# Reading a nanobody interface on a DUF6974 protein

The starting nanobody lays its three binding loops across the helices and strands of its target, a DUF6974 domain-containing protein from Pseudomonadota. CDR1 meets target Gln75, Phe70 and Arg100, CDR2 reaches from Met74 to Val96 and Gly98, and CDR3 forms salt bridges with Glu71 and Arg100.

Target: MSQLINYTTVAFTNEFVMNDFIKHCDDTSKVWGPAMKKRGLTRWVLTRIWNKGETFKVGILFEYDSKEAFEANMQYLAESFSNLPKTKELMMMAKVEGNRGITVLEV

Starting nanobody: QVQLVESGGGLVQAGDSLRLSCAASGRTFSSYYMGWFRQAPGKERERVASIGPMGFSTDYADSVKGRFTISRDNAKRTLYLQMNTLKPEDTAVYYCAAEKDLEWKYWGQGTQVTVSS

Modelled complex:
């Protein structure tokens, strides 16, 4: 099953930037989705966090087969998605909190 | 598989700023989580800050939050630590490190930072 899970939240200053980020992920997913799955990504989910008052946040869940899959995907993203001009522009307007967990219980 | 060399340390006065650099050689700098650690005489080495491979995710020790900023330039294979409002308590040898297999595996030799009152 998934051995490593990355929980990432991204906070934006306004709803327009948040929605533009969501669209950017969707627009590019036909490329990075299959590439990440080939490298051991097992699940990817983007959510809009709605229950924290007047905030514009998304939560992103990345599930990986192994530590090796996680590292391969980090290399892939650092050499691809993160270098897209649109990604760089959006991420300058965002605050990212990333958390990495090793699976200890799964049902 | 990566060699790390720190620079930019020195002697400064309290309140001053310093910028540390860490030059990386070898393969795939962009795939590593990177970090700055420090060790004062007679103390255990402690994490100061870390940064993800894409440069978007950062984390800081409470003692340096708001004063220090970690950054990276993947094209130049360089890690940075901007240290503002330095205090005597920041005096230490500062180490650049890279994470492999979820462990801090590759280390530089360190650069001395000394902050006088």
């Amino acid at each position: 099953m998934s051995q490593l899970i990355n929980y990432t939240t991204v906070a934006f200053t306004n709803e327009f930037v948040m929605n533009d980020f969501i669209k950017h992920c969707d627009d590019t997913s036909k490329v990075w989705g299959p590439a990440m799955k080939k490298r051991g990504l097992t699940r990817w989910v983007l959510t809009r966090i709605w229950n924290k008052g007047e905030t514009f946040k998304v939560g992103i869940l990345f599930e990986y087969d192994s530590k090796e899959a996680f590292e391969a995907n980090m290399q892939y993203l650092a050499e691809s998605f993160s270098n897209l001009p649109k990604t760089k522009e959006l991420m300058m307007m965002a605050k990212v909190e990333g958390n990495r967990g090793i699976t200890v219980l799964e049902v | 598989q990566v060699q790390l060399v720190e620079s930019g340390g020195g002697l400064v006065q309290a309140g001053d700023s310093l910028r540390l650099s860490c030059a990386a050689s070898g393969r795939t700098f962009s795939s590593y989580y990177m970090g700055w650690f420090r060790q004062a005489p007679g103390k255990e080495r402690e994490r100061v800050a870390s940064i993800g491979p894409m440069g978007f995710s950062t984390d800081y020790a409470d003692s340096v939050k708001g004063r220090f900023t970690i950054s990276r330039d993947n094209a130049k294979r360089t890690l940075y630590l901007q240290m503002n409002t330095l205090k005597p308590e920041d005096t230490a040898v500062y180490y650049c490190a890279a994470e492999k297999d979820l462990e801090w595996k590759y280390w530089g030799q360190g650069t001395q930072v000394t902050v006088s009152s």

All structures and binding effects here are computed, with none measured. Numbering is sequential along each chain, without an antibody scheme. Edited residues belong to the binder, and the partners they touch belong to the target. Each mutant is compared with the parent sequence, the best design so far.

## CDR3 and CDR1

Problem: Binder Asp101 hydrogen-bonds to Glu71 through its backbone, but its charge lies near acidic Glu68 and Glu71. Binder Leu102 touches Leu4, Lys67, Phe70 and Ile102. What do p.Asp101Tyr and p.Leu102Tyr do?

Solution: The mutant is predicted to bind much more weakly, with no reliable placement. Two adjacent rings may be too bulky here.

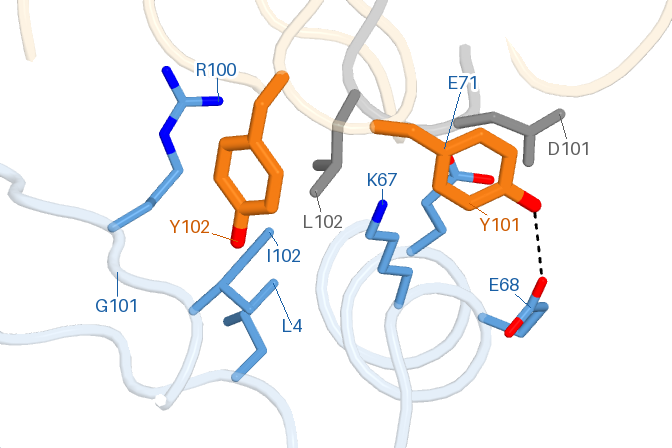
Edits p.Asp101Tyr and p.Leu102Tyr near target Lys67, Glu68 and Glu71, with old side chains gray, new ones orange and target residues blue. Each close-up shows one of several predicted models, with close polar atoms joined by dashes; only those that persist from model to model count as bonds in the text.

Problem: Binder Tyr33 rests against Phe70 and Arg100. What if p.Tyr33Asn accompanies p.Asp101Gln, which neutralizes the charge near Glu68 and Glu71?

Solution: Predicted binding is far weaker, and the docking is uncertain. Losing the ring may outweigh any relief from repulsion.

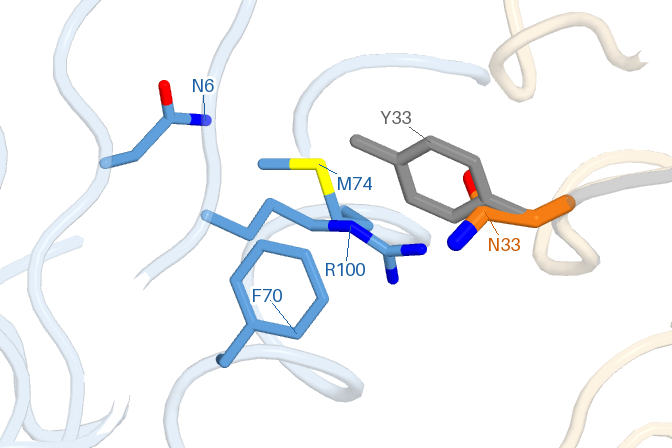
Edit p.Tyr33Asn, overlaid on the parent pose, near target Phe70 and Arg100.

Problem: Binder Ser30 only grazes Ala78 and Glu79. How does p.Ser30Thr fare with p.Tyr33Arg, which replaces the ring beside Phe70 and Arg100?

Solution: Much weaker binding is predicted, without a dependable pose. The new arginine plausibly repels target Arg100.

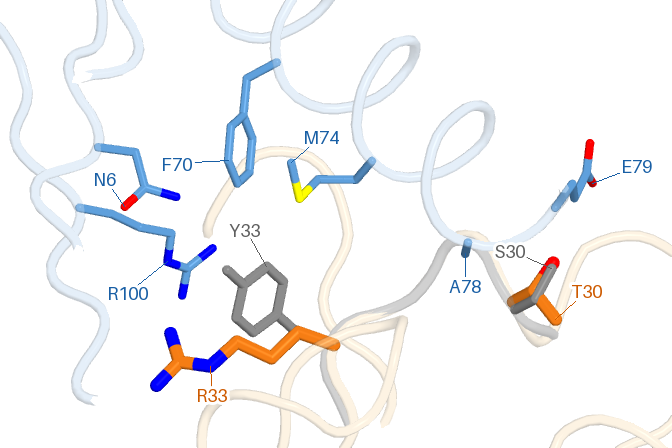
Edits p.Ser30Thr and p.Tyr33Arg, overlaid on the parent pose, near target Glu79, Phe70 and Arg100.

Problem: Binder Ser31 touches Gln75, and Phe56 lies against Ser82, Thr87, Met91 and Val96. What follows from p.Ser31Arg and p.Phe56Trp, together with p.Tyr33Arg beside Arg100?

Solution: This mutant is also predicted to bind far more weakly and cannot be placed with confidence. Arg33 is again a suspect, so little can be concluded about its companions.

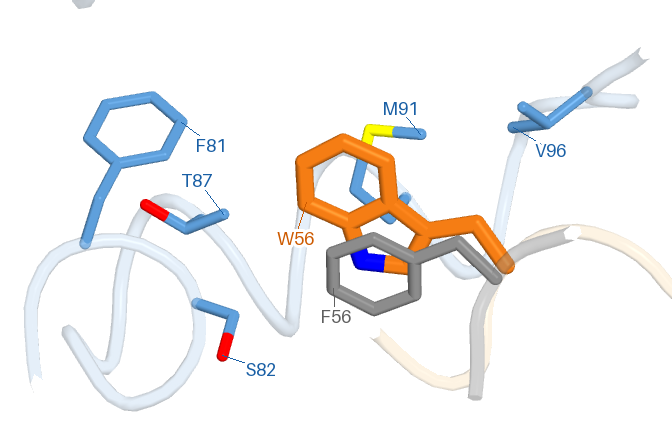
Edit p.Phe56Trp near target Ser82, Thr87, Met91 and Val96.

## CDR2 and the target strand

Problem: Binder Pro53 touches Met74, Ser57 hydrogen-bonds to the Gly98 backbone, and Ser30 skims Ala78 and Glu79. Is there room for p.Ser30Tyr, p.Pro53Arg and p.Ser57Arg?

Solution: The prediction is much weaker binding, with no settled orientation. Three larger side chains may crowd the surface.

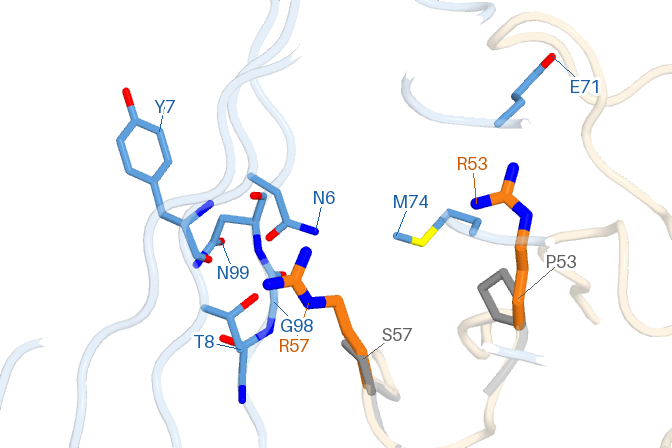
Edits p.Pro53Arg and p.Ser57Arg, overlaid on the parent pose, near target Met74 and Gly98.

Problem: Binder Met54 contacts Leu77, Ala78 and Ser82, Ser57 bonds to Gly98, and Lys100 pairs with Glu71. What about p.Met54Val, p.Ser57Ile and p.Lys100Leu?

Solution: Binding is predicted to weaken greatly, and no trustworthy pose emerges. Giving up two polar anchors together is a likely cause.

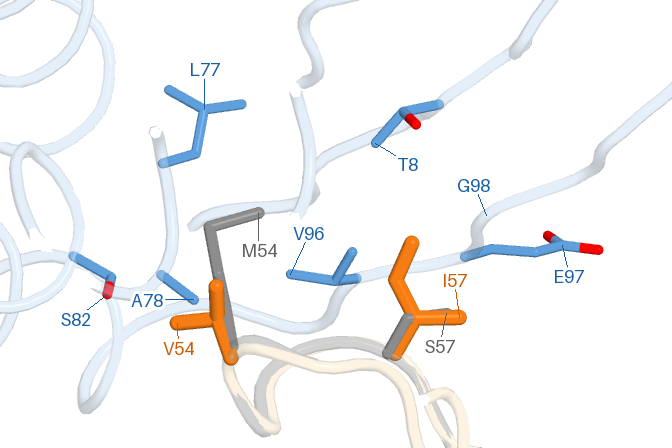
Edits p.Met54Val and p.Ser57Ile, overlaid on the parent pose, near target Ala78, Ser82 and Gly98.

## Around target Glu71

Problem: Binder Ser30 is at the fringe by Glu79, Ser57 bonds to Gly98, and Asp101 faces Glu68 and Glu71. What do p.Ser30Lys, p.Ser57Asp and p.Asp101Leu bring?

Solution: The mutant is predicted to bind more tightly and becomes the parent sequence. Leu101 nestles against Lys67, Glu68 and Glu71, keeping the backbone hydrogen bond. Asp57 still bonds to Gly98, while Lys30 remains marginal. Trading repulsion for nonpolar contact probably helps, though no edit is tested alone.

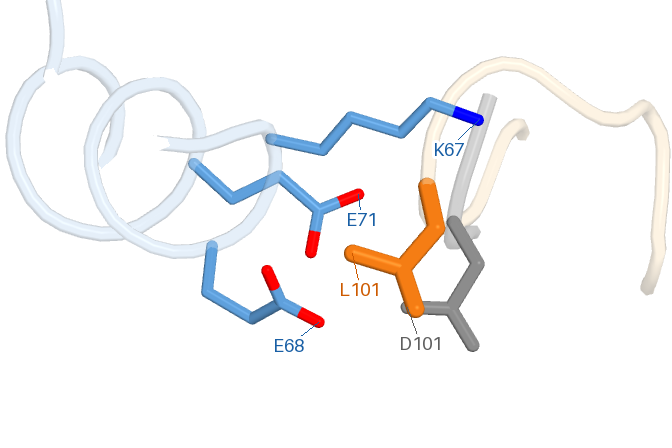
Edit p.Asp101Leu near target Lys67, Glu68 and Glu71.

Problem: Binder Lys100 forms a salt bridge with Glu71, and Leu101 covers Lys67, Glu68 and Glu71. How do p.Lys100Leu and p.Leu101Ala compare?

Solution: Weaker binding is predicted. Leu100 hardly reaches Glu71, and Ala101 retains only the backbone bond. Both the lost charge pair and the lost packing could contribute.

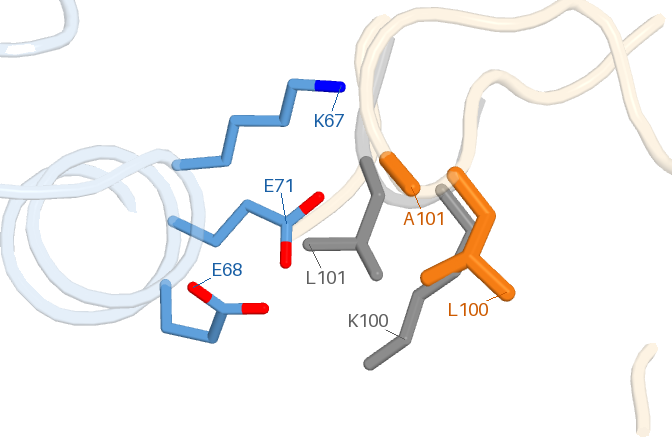
Edits p.Lys100Leu and p.Leu101Ala near target Lys67, Glu68 and Glu71.

## CDR2 between target Met74 and Gly98

Problem: Binder Gly52 has no stable partner, while Phe56 currently touches Ser82, Thr87 and Met91. What happens with p.Gly52Asp and p.Phe56Trp?

Solution: Predicted binding tightens, making this the parent sequence. Trp56 also reaches Val96, suggesting that the larger ring fills this partly nonpolar patch better. Binder Tyr33 and Met54 gain contact with Met74, and Asp57 with Glu97. Asp52 makes no lasting contact, but could influence loop shape.

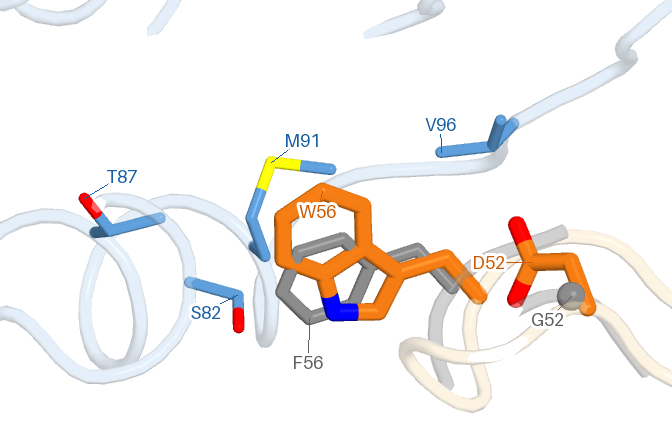
Edits p.Gly52Asp and p.Phe56Trp, shown with target Ser82, Thr87, Met91 and Val96.

Problem: Binder Ser31 lies against Gln75, and Pro53 against Met74. What is the effect of p.Ser31His and p.Pro53Asn?

Solution: The pair is predicted to bind more tightly and is carried forward. Both contacts persist, and His31 adds a hydrogen bond to Glu79. Binder Lys30 now touches Ala78 and forms a salt bridge with Glu79, while Asp57 reaches Val96. The new bonds to Glu79 seem to outweigh Met54 leaving Met74 and binder Leu102 leaving Phe70 and Ile102.

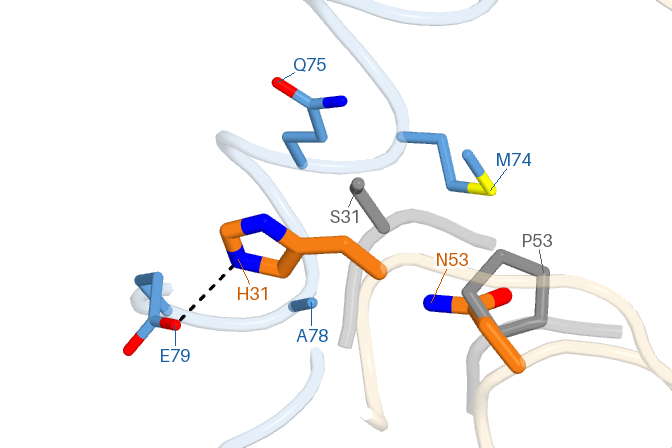
Edits p.Ser31His and p.Pro53Asn near target Met74, Gln75 and Glu79.

Problem: Binder Lys30 engages Ala78 and Glu79, Asn53 touches Met74, and Asp57 meets Val96, Glu97 and Gly98. What if p.Lys30Ser, p.Asn53Pro and p.Asp57Ser restore the starting residues?

Solution: The mutant is predicted to bind more weakly. Pro53 keeps Met74, and binder Met54 and Leu102 regain the contacts just lost. However, Ser30 cannot form the salt bridge and Ser57 keeps only the Gly98 bond, losses that apparently matter more.

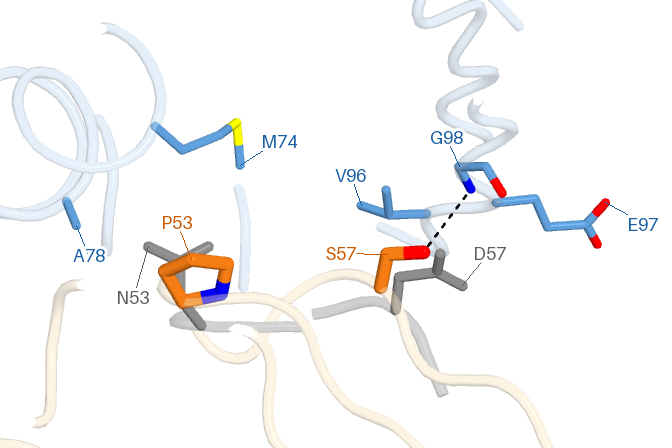
Edits p.Asn53Pro and p.Asp57Ser near target Met74, Val96, Glu97 and Gly98.

Problem: Binder Trp56 spans Ser82, Thr87, Met91 and Val96, and Asp57 bonds to Gly98. How do p.Trp56Phe and p.Asp57Tyr fare?

Solution: Far weaker binding is predicted. Phe56 holds only Met91 and Val96, while Tyr57 touches Val96 and Glu97 but loses the Gly98 bond. Binder Tyr33 also leaves Phe70. A short polar side chain probably suits the strand's backbone better than a ring does.

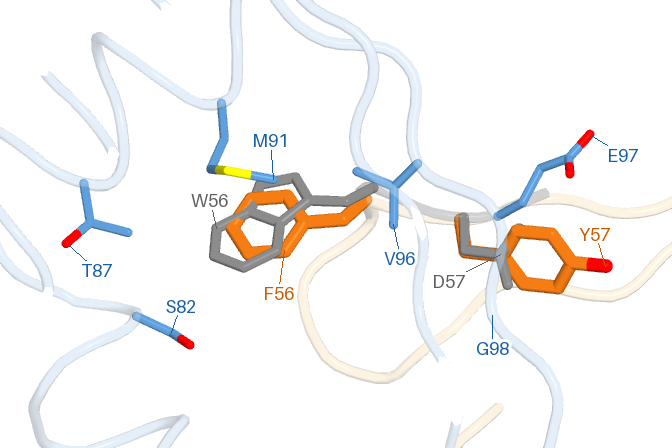
Edits p.Trp56Phe and p.Asp57Tyr near target Met91, Val96, Glu97 and Gly98.

## Target Arg100 and the surrounding surface

Problem: Binder Tyr33 contacts Phe70, Met74 and Arg100, and Asn53 touches Met74. What do p.Tyr33Glu and p.Asn53Met offer?

Solution: Predicted binding weakens. Glu33 forms a salt bridge with Arg100 but abandons Phe70 and Met74, while Met53 adds Gln75. The charge pair seems a poor substitute for a ring covering nonpolar surface.

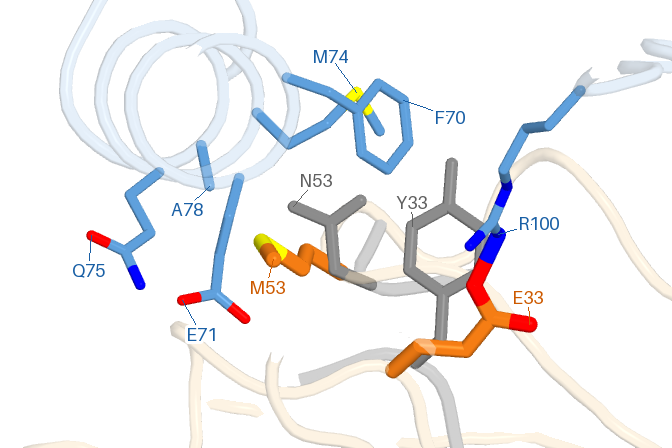
Edits p.Tyr33Glu and p.Asn53Met near target Phe70, Met74, Gln75 and Arg100.

Problem: Binder Trp56 covers the Met91 patch, Asp57 bonds to Gly98, and Leu102 touches Leu4 and Lys67. What results from p.Trp56Phe, p.Asp57Pro and p.Leu102Asp?

Solution: The mutant is predicted to bind much more weakly, and its position is uncertain. Proline's side chain cannot hydrogen-bond, and aspartate likely suits target Leu4 poorly.

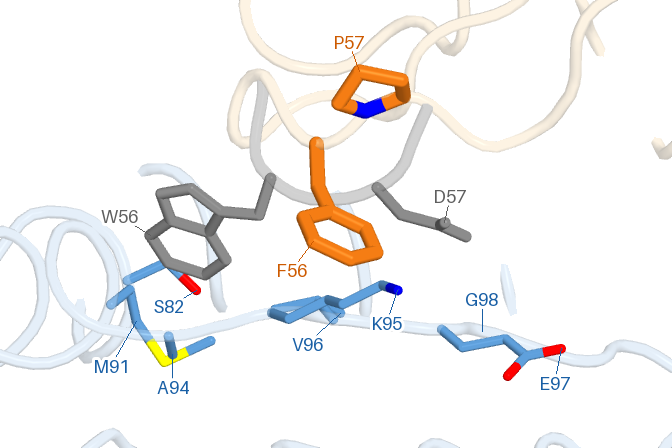
Edits p.Trp56Phe and p.Asp57Pro, overlaid on the parent pose, near target Met91, Val96 and Gly98.

Problem: Binder His31 touches Gln75 and bonds to Glu79, while Tyr33 covers Phe70, Met74 and Arg100. What about p.His31Tyr with p.Tyr33Gln?

Solution: Weaker binding is the prediction. Tyr31 keeps the hydrogen bond and lies against Gln75, Ala78 and Glu79, though binder Lys30 loses Ala78. Gln33 merely bonds to Arg100, so the missing ring is again the likelier cost.

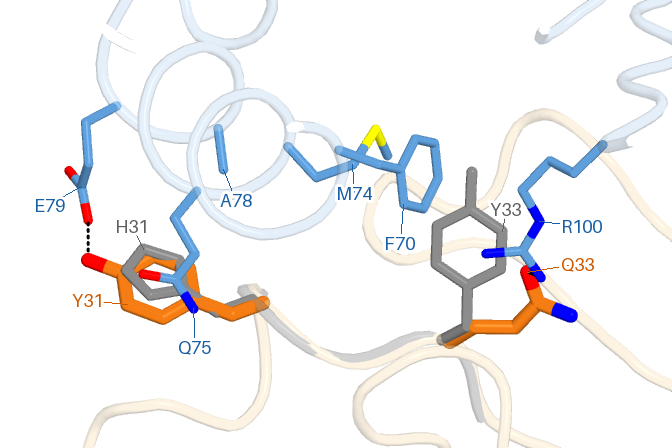
Edits p.His31Tyr and p.Tyr33Gln near target Glu79, Phe70, Met74 and Arg100.

Problem: Binder Trp56 lies by Met91, Asp57 by Gly98, and Leu101 by Lys67, Glu68 and Glu71. How does the interface take p.Trp56Met, p.Asp57Phe and p.Leu101Asn?

Solution: Binding is predicted to be far weaker, with no convincing pose. All three sites may suffer, and their effects cannot be separated.

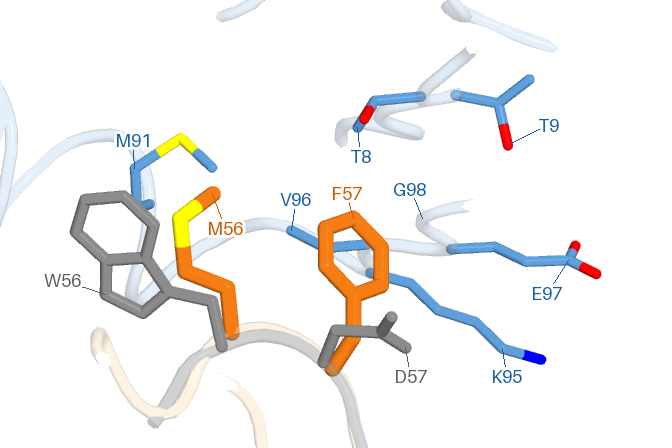
Edits p.Trp56Met and p.Asp57Phe, overlaid on the parent pose, near target Met91, Val96 and Gly98.

Problem: Binder Glu99 forms a salt bridge with Arg100, and His31 bonds to Glu79. What do p.His31Tyr and p.Glu99Ser do together?

Solution: This mutant is predicted to bind much more weakly. Tyr31 makes the same contacts as earlier, but Ser99 has no stable partner, and binder Tyr33 slips off Phe70 and Met74. Since the other Tyr31 mutant lost less, the Glu99 salt bridge looks important, perhaps for seating Tyr33 too.

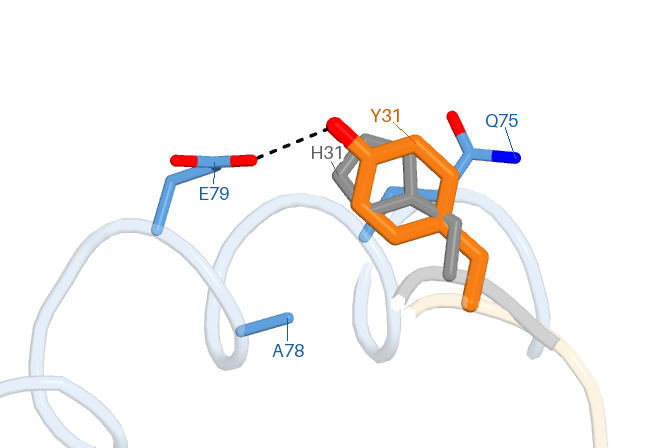
Edit p.His31Tyr near target Gln75, Ala78 and Glu79.

## The whole interface

The best design carries p.Ser30Lys, p.Ser31His, p.Gly52Asp, p.Pro53Asn, p.Phe56Trp, p.Ser57Asp and p.Asp101Leu. It is predicted to bind much more tightly than the start, with a confidently modelled interface.

Final nanobody: QVQLVESGGGLVQAGDSLRLSCAASGRTFKHYYMGWFRQAPGKERERVASIDNMGWDTDYADSVKGRFTISRDNAKRTLYLQMNTLKPEDTAVYYCAAEKLLEWKYWGQGTQVTVSS

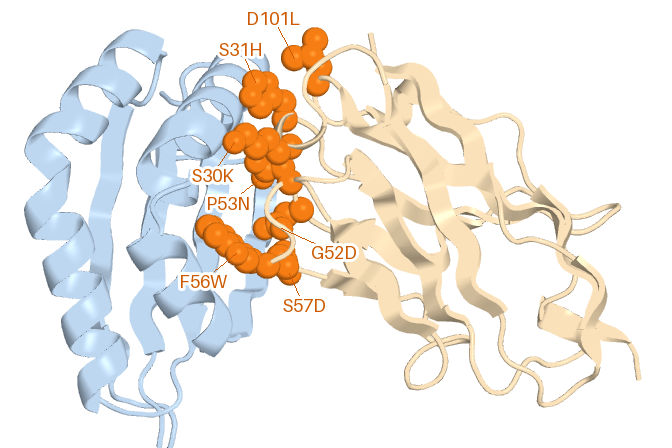
The final complex, with the target pale blue, the binder pale orange and side chains that differ from the start as orange spheres.

Although edits were always tested in groups, the predictions favor a consistent pattern. At the center, binder Tyr33 covers target Phe70 and Met74, while acidic binder Glu99 pairs with target Arg100. In CDR2, they favor a large ring at binder 56 against target Met91 and Val96, and a short hydrogen-bonding residue at 57 for the Gly98 backbone. The target's glutamates suit lysine at binder 30 and histidine at 31 for Glu79, and lysine at 100 for Glu71. Leucines at binder 101 and 102 supply nonpolar contact around target Lys67.

The predictions argue against replacing the ring at binder 33, removing the charges at 99 or 100, putting bulky residues or proline at 57, and leaving an acid at 101 beside target Glu68 and Glu71.